Biochemist: The target is the co-chaperonin GroES: MAAISINVSTVKPLGDRVFVKVSPAEEKTAGGILLPDNAKEKPQIGEVVQVGPGKRNDDGTYSPVEVKVGDKVLYSKYAGTDIKLGGDDYVLLTEKDILASVA

The starting binder is an antibody Fv: VH: EVQLQQSGAELVKPGSSVKISCKTSGDSSDYNDMNWVKQSHGKSLEWIGNILPYFGITRYNQKFKGKATLTVDKSSSTAYIQLNSLTSEDSAVYYCAREVRFFSSSGRFAMAYWGQGTTLTVSS VL: DIVMTQSPASLSASVGDTVTITCRASEFINNYVTWYQQKQGGSPQLLVYAVSNLADAVPSRFSGSGSGTQFSLKINRLQPEDFGTYYCQHEGYDSEAFGGGTKLEIK

Folding the sequences together gives this model.
Amino acid sequence: MAAISINVSTVKPLGDRVFVKVSPAEEKTAGGILLPDNAKEKPQIGEVVQVGPGKRNDDGTYSPVEVKVGDKVLYSKYAGTDIKLGGDDYVLLTEKDILASVA
Amino acid sequence: EVQLQQSGAELVKPGSSVKISCKTSGDSSDYNDMNWVKQSHGKSLEWIGNILPYFGITRYNQKFKGKATLTVDKSSSTAYIQLNSLTSEDSAVYYCAREVRFFSSSGRFAMAYWGQGTTLTVSS
Amino acid sequence: DIVMTQSPASLSASVGDTVTITCRASEFINNYVTWYQQKQGGSPQLLVYAVSNLADAVPSRFSGSGSGTQFSLKINRLQPEDFGTYYCQHEGYDSEAFGGGTKLEIK
Repeated sequence: MAAISINVSTVKPLGDRVFVKVSPAEEKTAGGILLPDNAKEKPQIGEVVQVGPGKRNDDGTYSPVEVKVGDKVLYSKYAGTDIKLGGDDYVLLTEKDILASVA
Repeated sequence: EVQLQQSGAELVKPGSSVKISCKTSGDSSDYNDMNWVKQSHGKSLEWIGNILPYFGITRYNQKFKGKATLTVDKSSSTAYIQLNSLTSEDSAVYYCAREVRFFSSSGRFAMAYWGQGTTLTVSS
Repeated sequence: DIVMTQSPASLSASVGDTVTITCRASEFINNYVTWYQQKQGGSPQLLVYAVSNLADAVPSRFSGSGSGTQFSLKINRLQPEDFGTYYCQHEGYDSEAFGGGTKLEIK
């Protein structure tokens, strides 16, 4: 019997959760992101690898998450839950933990 | 293995500016903050600020706003601190320190890699 | 801002002794306390992170503990290579602070 291979593509975040890889391949961005001088958030960057269906509304519909797989995101440094999977490092965030995205 | 190599000692006159470099070799991550720390002779460590290299996002200790400017050149994996309007109070050893994210518990960051330090002497 | 008050400021001890260095936060803090060792002429080196986790290659004779406002670094069976200055640090959401340092001298 072959060993079960856990692949990030089979992980499905629930709700408005977003699965982010902490150290994606370097890519030159089109521009900088400026935080206000009075901002108190300590940001981190990662790459979205999975997204949940979104926040469930009172009527049973879903409000989709506004980031997509492949996006580079700026997120709150101490937010989320760390997950190590297949030798790579990930963080599971909620949408509110994501400060900005860059396509 | 990650190593941080800083530029050499500087002897400068009051009122001038200086730019100190910190080059990362080995595994490096533009996703981890580069911190700058001042150590005056016989005194404790003071945090100056940090920069997230991927976006060039900076944060400064209020004490050092206007004194220090942090930048990066991602193509050369080099971070810089520029110190302006130098006085004798700026004479110190300046360190760069790279944060590492640890996936073992809460409190997930620490400055795991330090440069060798750059001695700045400001004298007339 | 959070102030980290380190004690003692200096400490003399013999090889083989057990020593404890303390760090007190000015207010209740999370487990984001880090310890660094700086030998004479060298850069600070990470020793303990997140209160009690030893950094790579750090001997098990070092241990960190504490919670709330009181944190400690303990060194068992002190060795000649352990002398130097030790710093605690807190990195929180909106603050970073180093303690004043503890100089450990070998008698």

How does it sit?

Structural biologist: The structures and binding effects here are all computed, so they are plausible guesses rather than measurements. H: and L: mark the binder's heavy and light chains, target residues have no prefix, and numbering is sequential along each chain.

In CDR-H2, H:Phe55 and H:Ile57 cover a hydrophobic patch around Ile33, Ile45 and Leu74. In CDR-H3, H:Arg101 pairs with Asp82, while H:Phe109 lies against Gln44, Lys77 and Tyr78. Acidic residues, including H:Glu99, L:Glu91 and L:Glu96, meet Lys42 and Lys77. This is our first reference, meaning the best design so far, from which each variant is made.

Biochemist: What do L:E91L and L:G92W do?

Structural biologist: Predicted affinity is about unchanged, so the reference stays. Leucine gives up the salt bridges to Lys42 and Lys77, and tryptophan trades a backbone hydrogen bond to Lys42 for contact with Tyr78. H:Asp33 and H:Asn50 pick up Lys42, which may compensate.

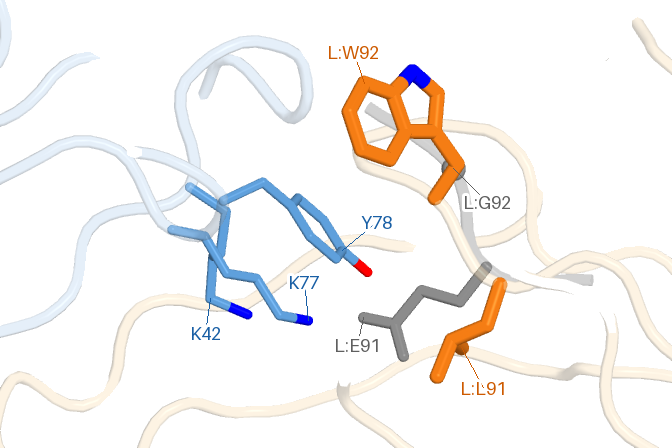
L:E91L and L:G92W near Lys42, Lys77 and Tyr78, with old side chains gray, new ones orange and target residues blue. The close-ups each come from a single predicted structure, whose polar contacts are dashed; the text follows the consensus of the predictions, so the two can differ.

Biochemist: And H:F55R, H:F103Y and L:G92E?

Structural biologist: Predicted affinity decreases. The variant cannot be placed reliably, so its contacts are unknown. H:Phe55 lay among Ile33, Ile45, Leu74 and Val102, where a charge is probably unwelcome, but the other substitutions may contribute.

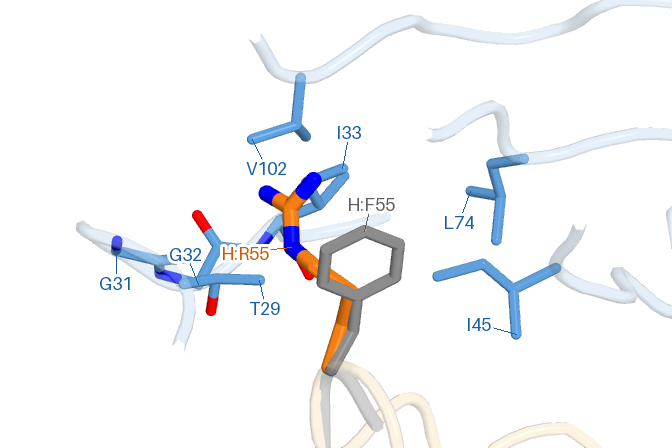
H:F55R overlaid on the reference pose, near Ile33, Ile45, Leu74 and Val102.

Biochemist: What about H:R101L with H:F109Y?

Structural biologist: The pair decreases predicted affinity and leaves the pose uncertain. Leucine cannot reproduce arginine's salt bridge to Asp82 or its hydrogen bond to Tyr75, a plausible cost. The effect of tyrosine's added hydroxyl cannot be separated out.

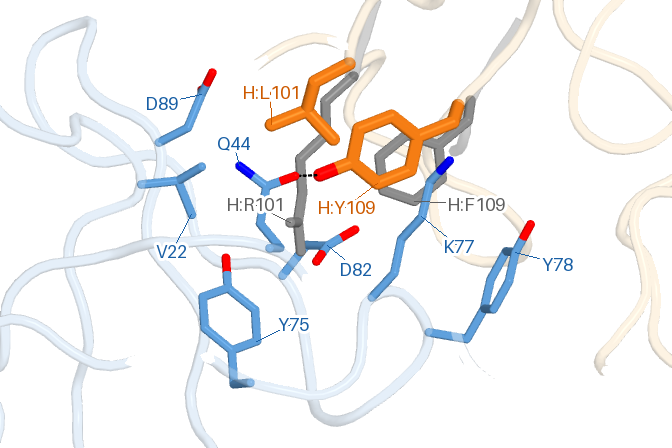
H:R101L and H:F109Y near Tyr75, Lys77, Tyr78 and Asp82.

Biochemist: How do H:G56Y and L:Y93S fare?

Structural biologist: Predicted affinity increases greatly, and this variant becomes the reference. Glycine had no stable contact, whereas H:Tyr56 rests on Gly31 and Gly32, whose lack of side chains lets a ring approach the backbone. L:Ser93 only grazes Lys40, which the tyrosine leaned on. H:Tyr54 also gains a hydrogen bond to the Ala25 backbone. The new ring is an attractive explanation, though the substitutions arrive together.

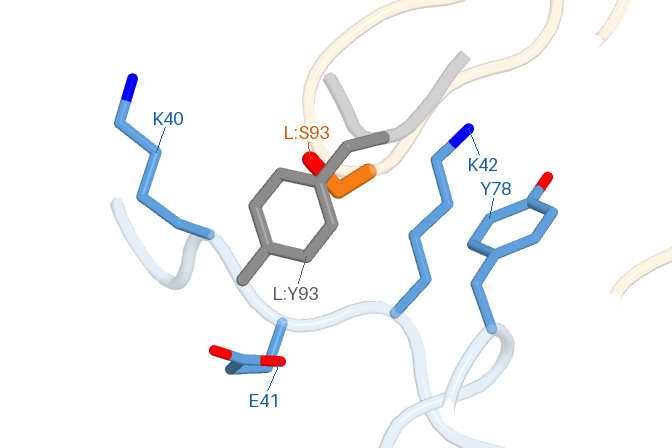
L:Y93S near Lys40, Lys42 and Tyr78.

Biochemist: What happens with H:Y54F and H:F55G?

Structural biologist: There is a large decrease in predicted affinity. H:Phe54 loses the bond to Ala25. H:Gly55 keeps a backbone hydrogen bond with Ile33 but has no ring to cover the hydrophobic patch, and H:Tyr56 leaves the target's glycines. These neighboring aromatics may support one another.

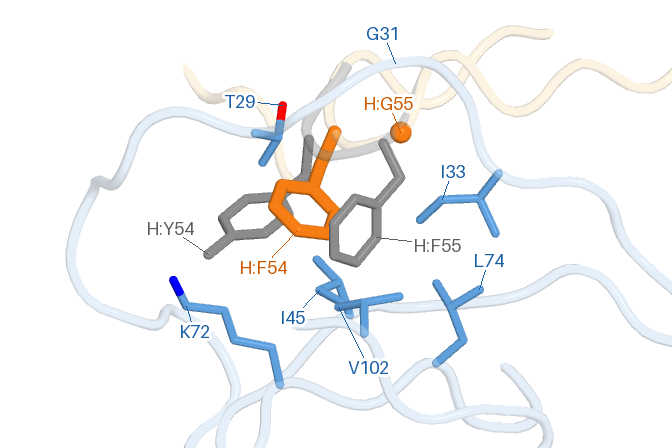
H:Y54F and H:F55G near Ile33, Ile45, Lys72 and Val102.

Biochemist: And H:G107D with L:E91W?

Structural biologist: Predicted affinity decreases sharply, with no dependable pose. H:Gly107 sat near Asp82, which might repel an aspartate, and tryptophan cannot replace L:Glu91's salt bridge to Lys77. Losing that bridge was tolerated in the leucine variant, so bulk or the new charge seems a likelier cause.

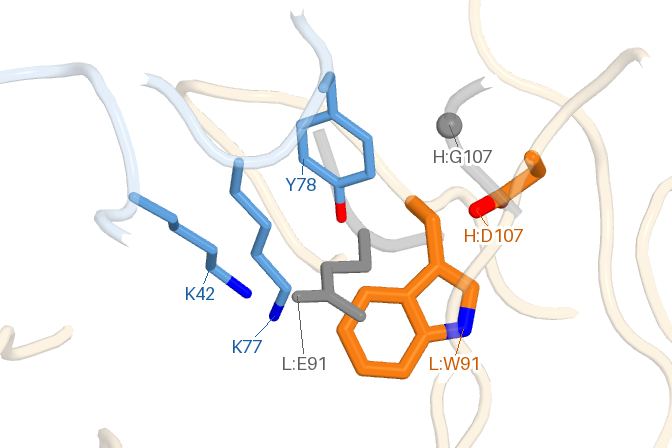
L:E91W and H:G107D with Lys42, Lys77 and Tyr78.

Biochemist: What comes of H:Y56G, H:R101L and L:D94S?

Structural biologist: Together they greatly decrease predicted affinity. The new arrangement is unresolved, but the ring on Gly31 and Gly32 and the arginine paired with Asp82 are both gone. Those losses probably outweigh that of L:Asp94, which only brushed Lys40 and Lys42.

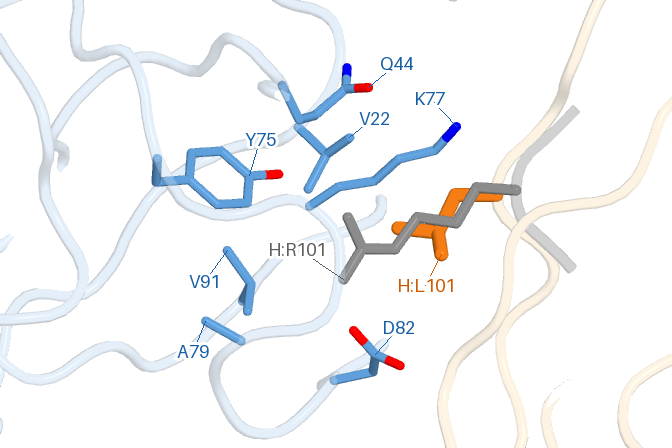
H:R101L near Val22, Tyr75 and Asp82.

Biochemist: How about H:F103W, H:G107Y and L:E91K?

Structural biologist: Predicted affinity decreases steeply, and no trustworthy complex emerges. Lysine puts a positive charge where glutamate paired with Lys77, suggesting repulsion. The larger heavy-chain residues might also crowd the strand around Asp82.

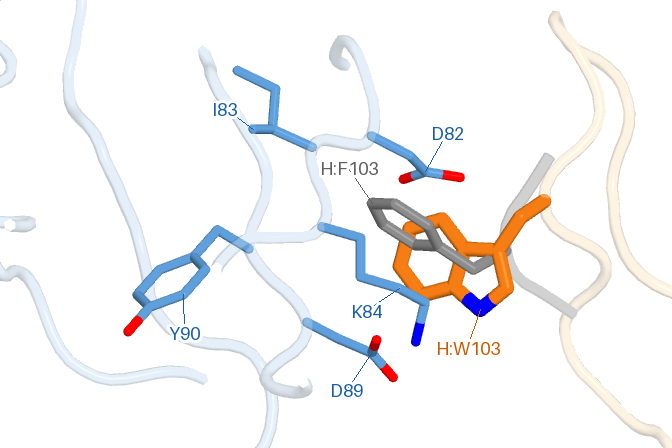
H:F103W near Asp82, Ile83, Lys84 and Asp89.

Biochemist: And H:F103R with H:F109E?

Structural biologist: The decrease in predicted affinity is large. H:Phe103 lay across Asp82, Ile83, Lys84 and Asp89, and H:Phe109 against Gln44, Lys77 and Tyr78. Without a reliable pose, I can only infer that these surfaces, polar as they are, suit flat rings better than flexible charged side chains.

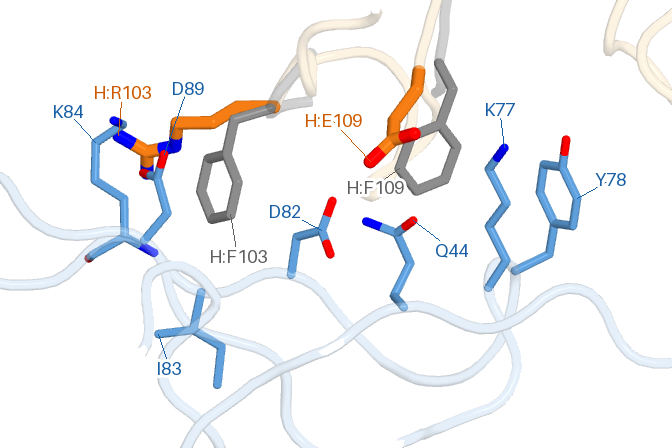
H:F103R and H:F109E overlaid on the reference pose, near Lys77, Tyr78, Asp82 and Lys84.

Biochemist: What do H:Y31R and H:F109R give?

Structural biologist: Predicted affinity decreases greatly, and the binder's placement is unclear. Arginines replace the ring on Val22, Ser23 and Pro24 and the ring beside Lys77. Lost packing and repulsion from that lysine are both possible.

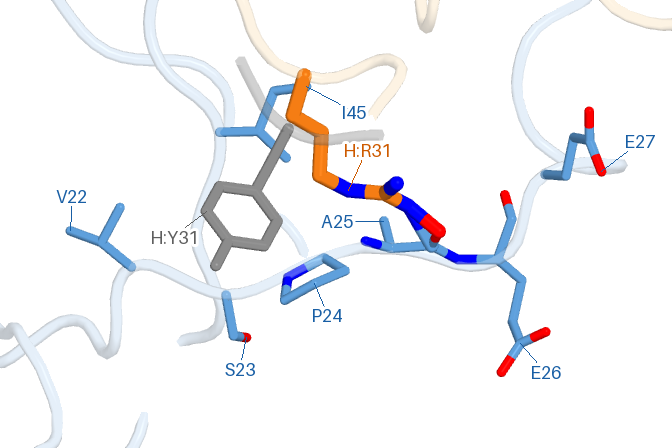
H:Y31R near Val22, Ser23 and Pro24.

Biochemist: What about H:D30T and H:F55Y?

Structural biologist: They increase predicted affinity, and both enter the reference. H:Asp30 sat near the like charge of Glu26, whereas threonine hydrogen-bonds to it. H:Tyr55 keeps much of the hydrophobic contact and the backbone bond with Ile33, and adds a hydrogen bond to Glu27. Neutral hydroxyls appear to suit this acidic stretch, though either substitution could supply the gain.

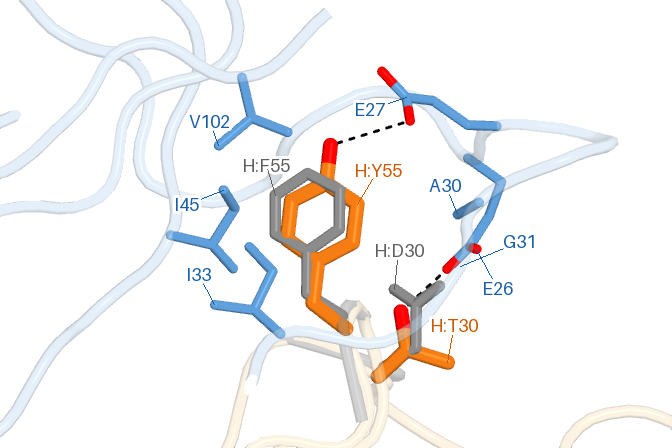
H:F55Y and H:D30T near Glu26, Glu27, Ile33 and Ile45.

Biochemist: And H:S105G, L:Y32R and L:D94F?

Structural biologist: Predicted affinity increases, making this the reference. L:Phe94 settles against Lys40, which aspartate hardly reached, perhaps using the lysine's hydrocarbon stem. L:Arg32 contacts Tyr78 as tyrosine did, and H:Gly105 skims Asp82, where serine had no lasting contact. No single substitution can take the credit.

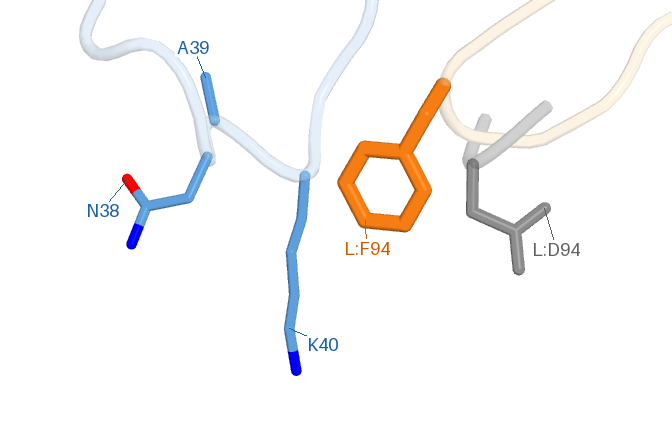
L:D94F near Asn38, Ala39 and Lys40.

Biochemist: How do H:Y54F and H:F109W compare?

Structural biologist: Predicted affinity decreases sharply. H:Phe54 remains against Pro24 and Ile45 but loses the Ala25 hydrogen bond. H:Trp109 keeps the old contacts and adds a bond to the Lys77 backbone, yet L:Glu91 loses its links to Lys77 and Tyr78. The missing hydroxyl, or disturbance by the larger ring, could be responsible.

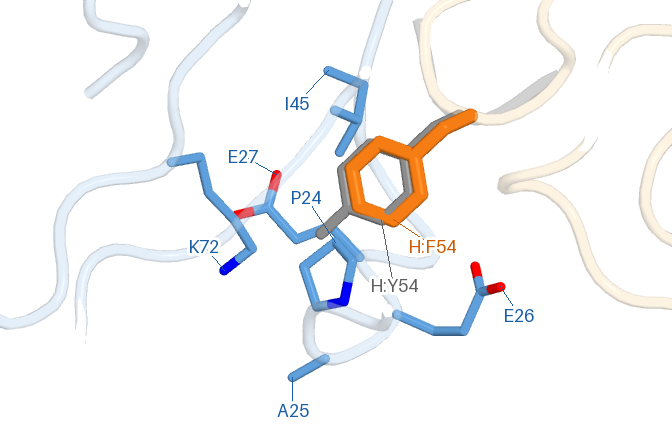
H:Y54F near Pro24, Ala25, Glu26 and Ile45.

Biochemist: What follows from H:N32D, H:Y55F and H:F109R?

Structural biologist: A large decrease in predicted affinity, without a credible pose. H:Asn32 had no consistent contact, phenylalanine lacks the hydroxyl for Glu27, and arginine again replaces the ring beside Lys77. Every variant altering H:Phe109 fares worse, which suggests it matters, although it never changes alone.

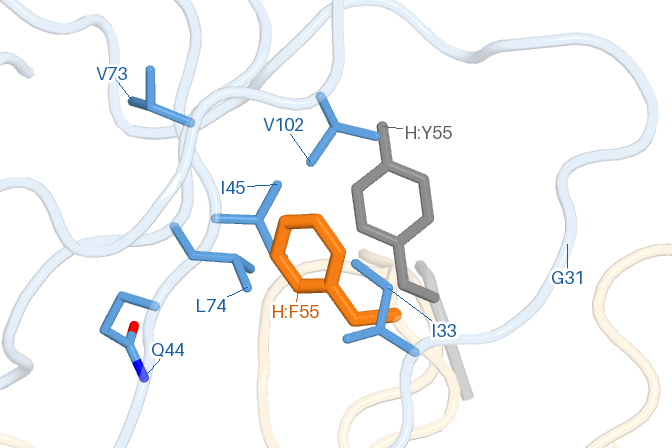
H:Y55F overlaid on the reference pose, near Ile33, Ile45, Leu74 and Val102.

Biochemist: And H:Y55F with L:R32Y?

Structural biologist: These reversions decrease predicted affinity. H:Phe55 stays on the hydrophobic patch but loses the Glu27 hydrogen bond, consistent with a useful role for the hydroxyl. L:Tyr32 meets Tyr78 just as arginine did, so its contacts do not explain the change.

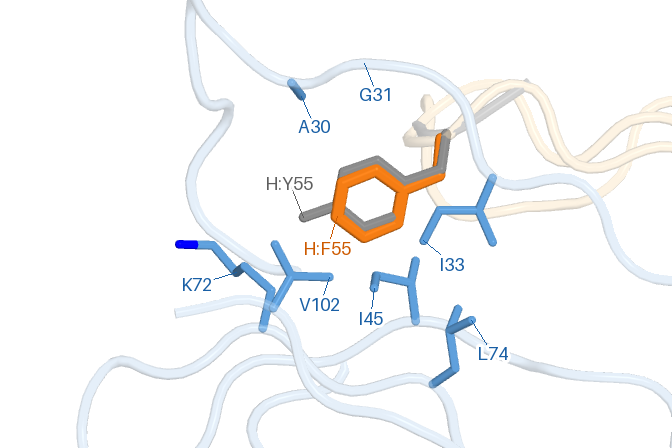
H:Y55F near Ala30, Ile33, Ile45 and Lys72.

Biochemist: What about H:Y56N, H:G105Y and L:G92A?

Structural biologist: Predicted affinity decreases. H:Asn56 makes only glancing contact with Gly32 and Ile33, and L:Phe94 leaves Lys40. H:Tyr105 gains a backbone hydrogen bond with Asp82 and L:Ala92 keeps the one to Lys42, but these apparently do not offset the lost packing.

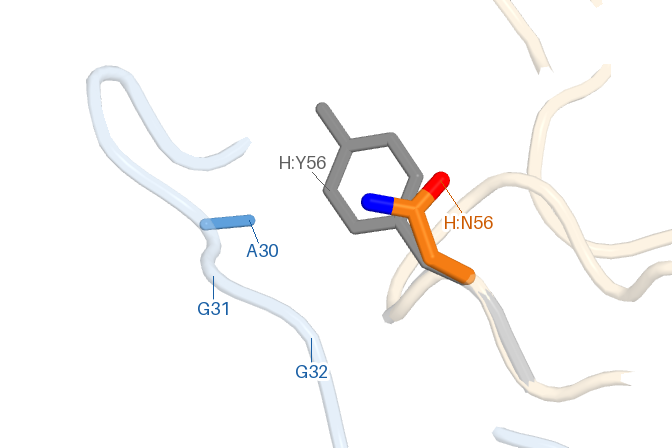
H:Y56N near Ala30, Gly31 and Gly32.

Biochemist: Which design is best overall?

Structural biologist: The one carrying H:D30T, H:F55Y, H:G56Y, H:S105G, L:Y32R, L:Y93S and L:D94F. Its predicted affinity is far above the starting design's, and its interface is modelled with confidence.

Its sequence is: VH: EVQLQQSGAELVKPGSSVKISCKTSGDSSTYNDMNWVKQSHGKSLEWIGNILPYYYITRYNQKFKGKATLTVDKSSSTAYIQLNSLTSEDSAVYYCAREVRFFSGSGRFAMAYWGQGTTLTVSS VL: DIVMTQSPASLSASVGDTVTITCRASEFINNRVTWYQQKQGGSPQLLVYAVSNLADAVPSRFSGSGSGTQFSLKINRLQPEDFGTYYCQHEGSFSEAFGGGTKLEIK

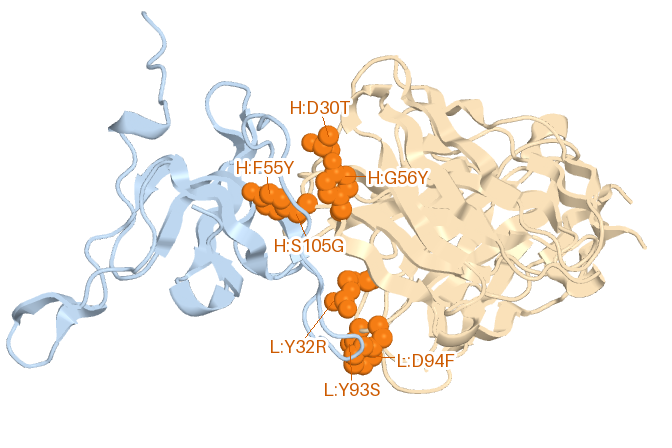
The whole final complex, with the target pale blue, the binder pale orange and side chains that differ from the start as orange spheres.

Biochemist: So what does this target want from a binder?

Structural biologist: The predictions favor an aromatic CDR-H2: H:Tyr54 bonding to the Ala25 backbone, H:Tyr55 covering Ile33 and Ile45 while reaching Glu27, and H:Tyr56 lying on Gly31 and Gly32, with hydrophobic H:Ile57 alongside. Beside Glu26 they favor a neutral hydrogen-bonding residue such as H:Thr30.

Elsewhere they favor phenylalanine rings, as in H:Phe103, H:Phe109 and L:Phe94, and complementary charges: H:Arg101 for Asp82, H:Glu99 and L:Glu91 for Lys77, and L:Glu96 for Lys42. Because the substitutions come in groups, each preference is an inference. The predictions argue against shrinking the CDR-H2 rings or removing their hydroxyls, putting charges in place of the heavy chain's contacting aromatics, enlarging H:Phe109, and placing like charges beside Glu26, Lys77 or Asp82.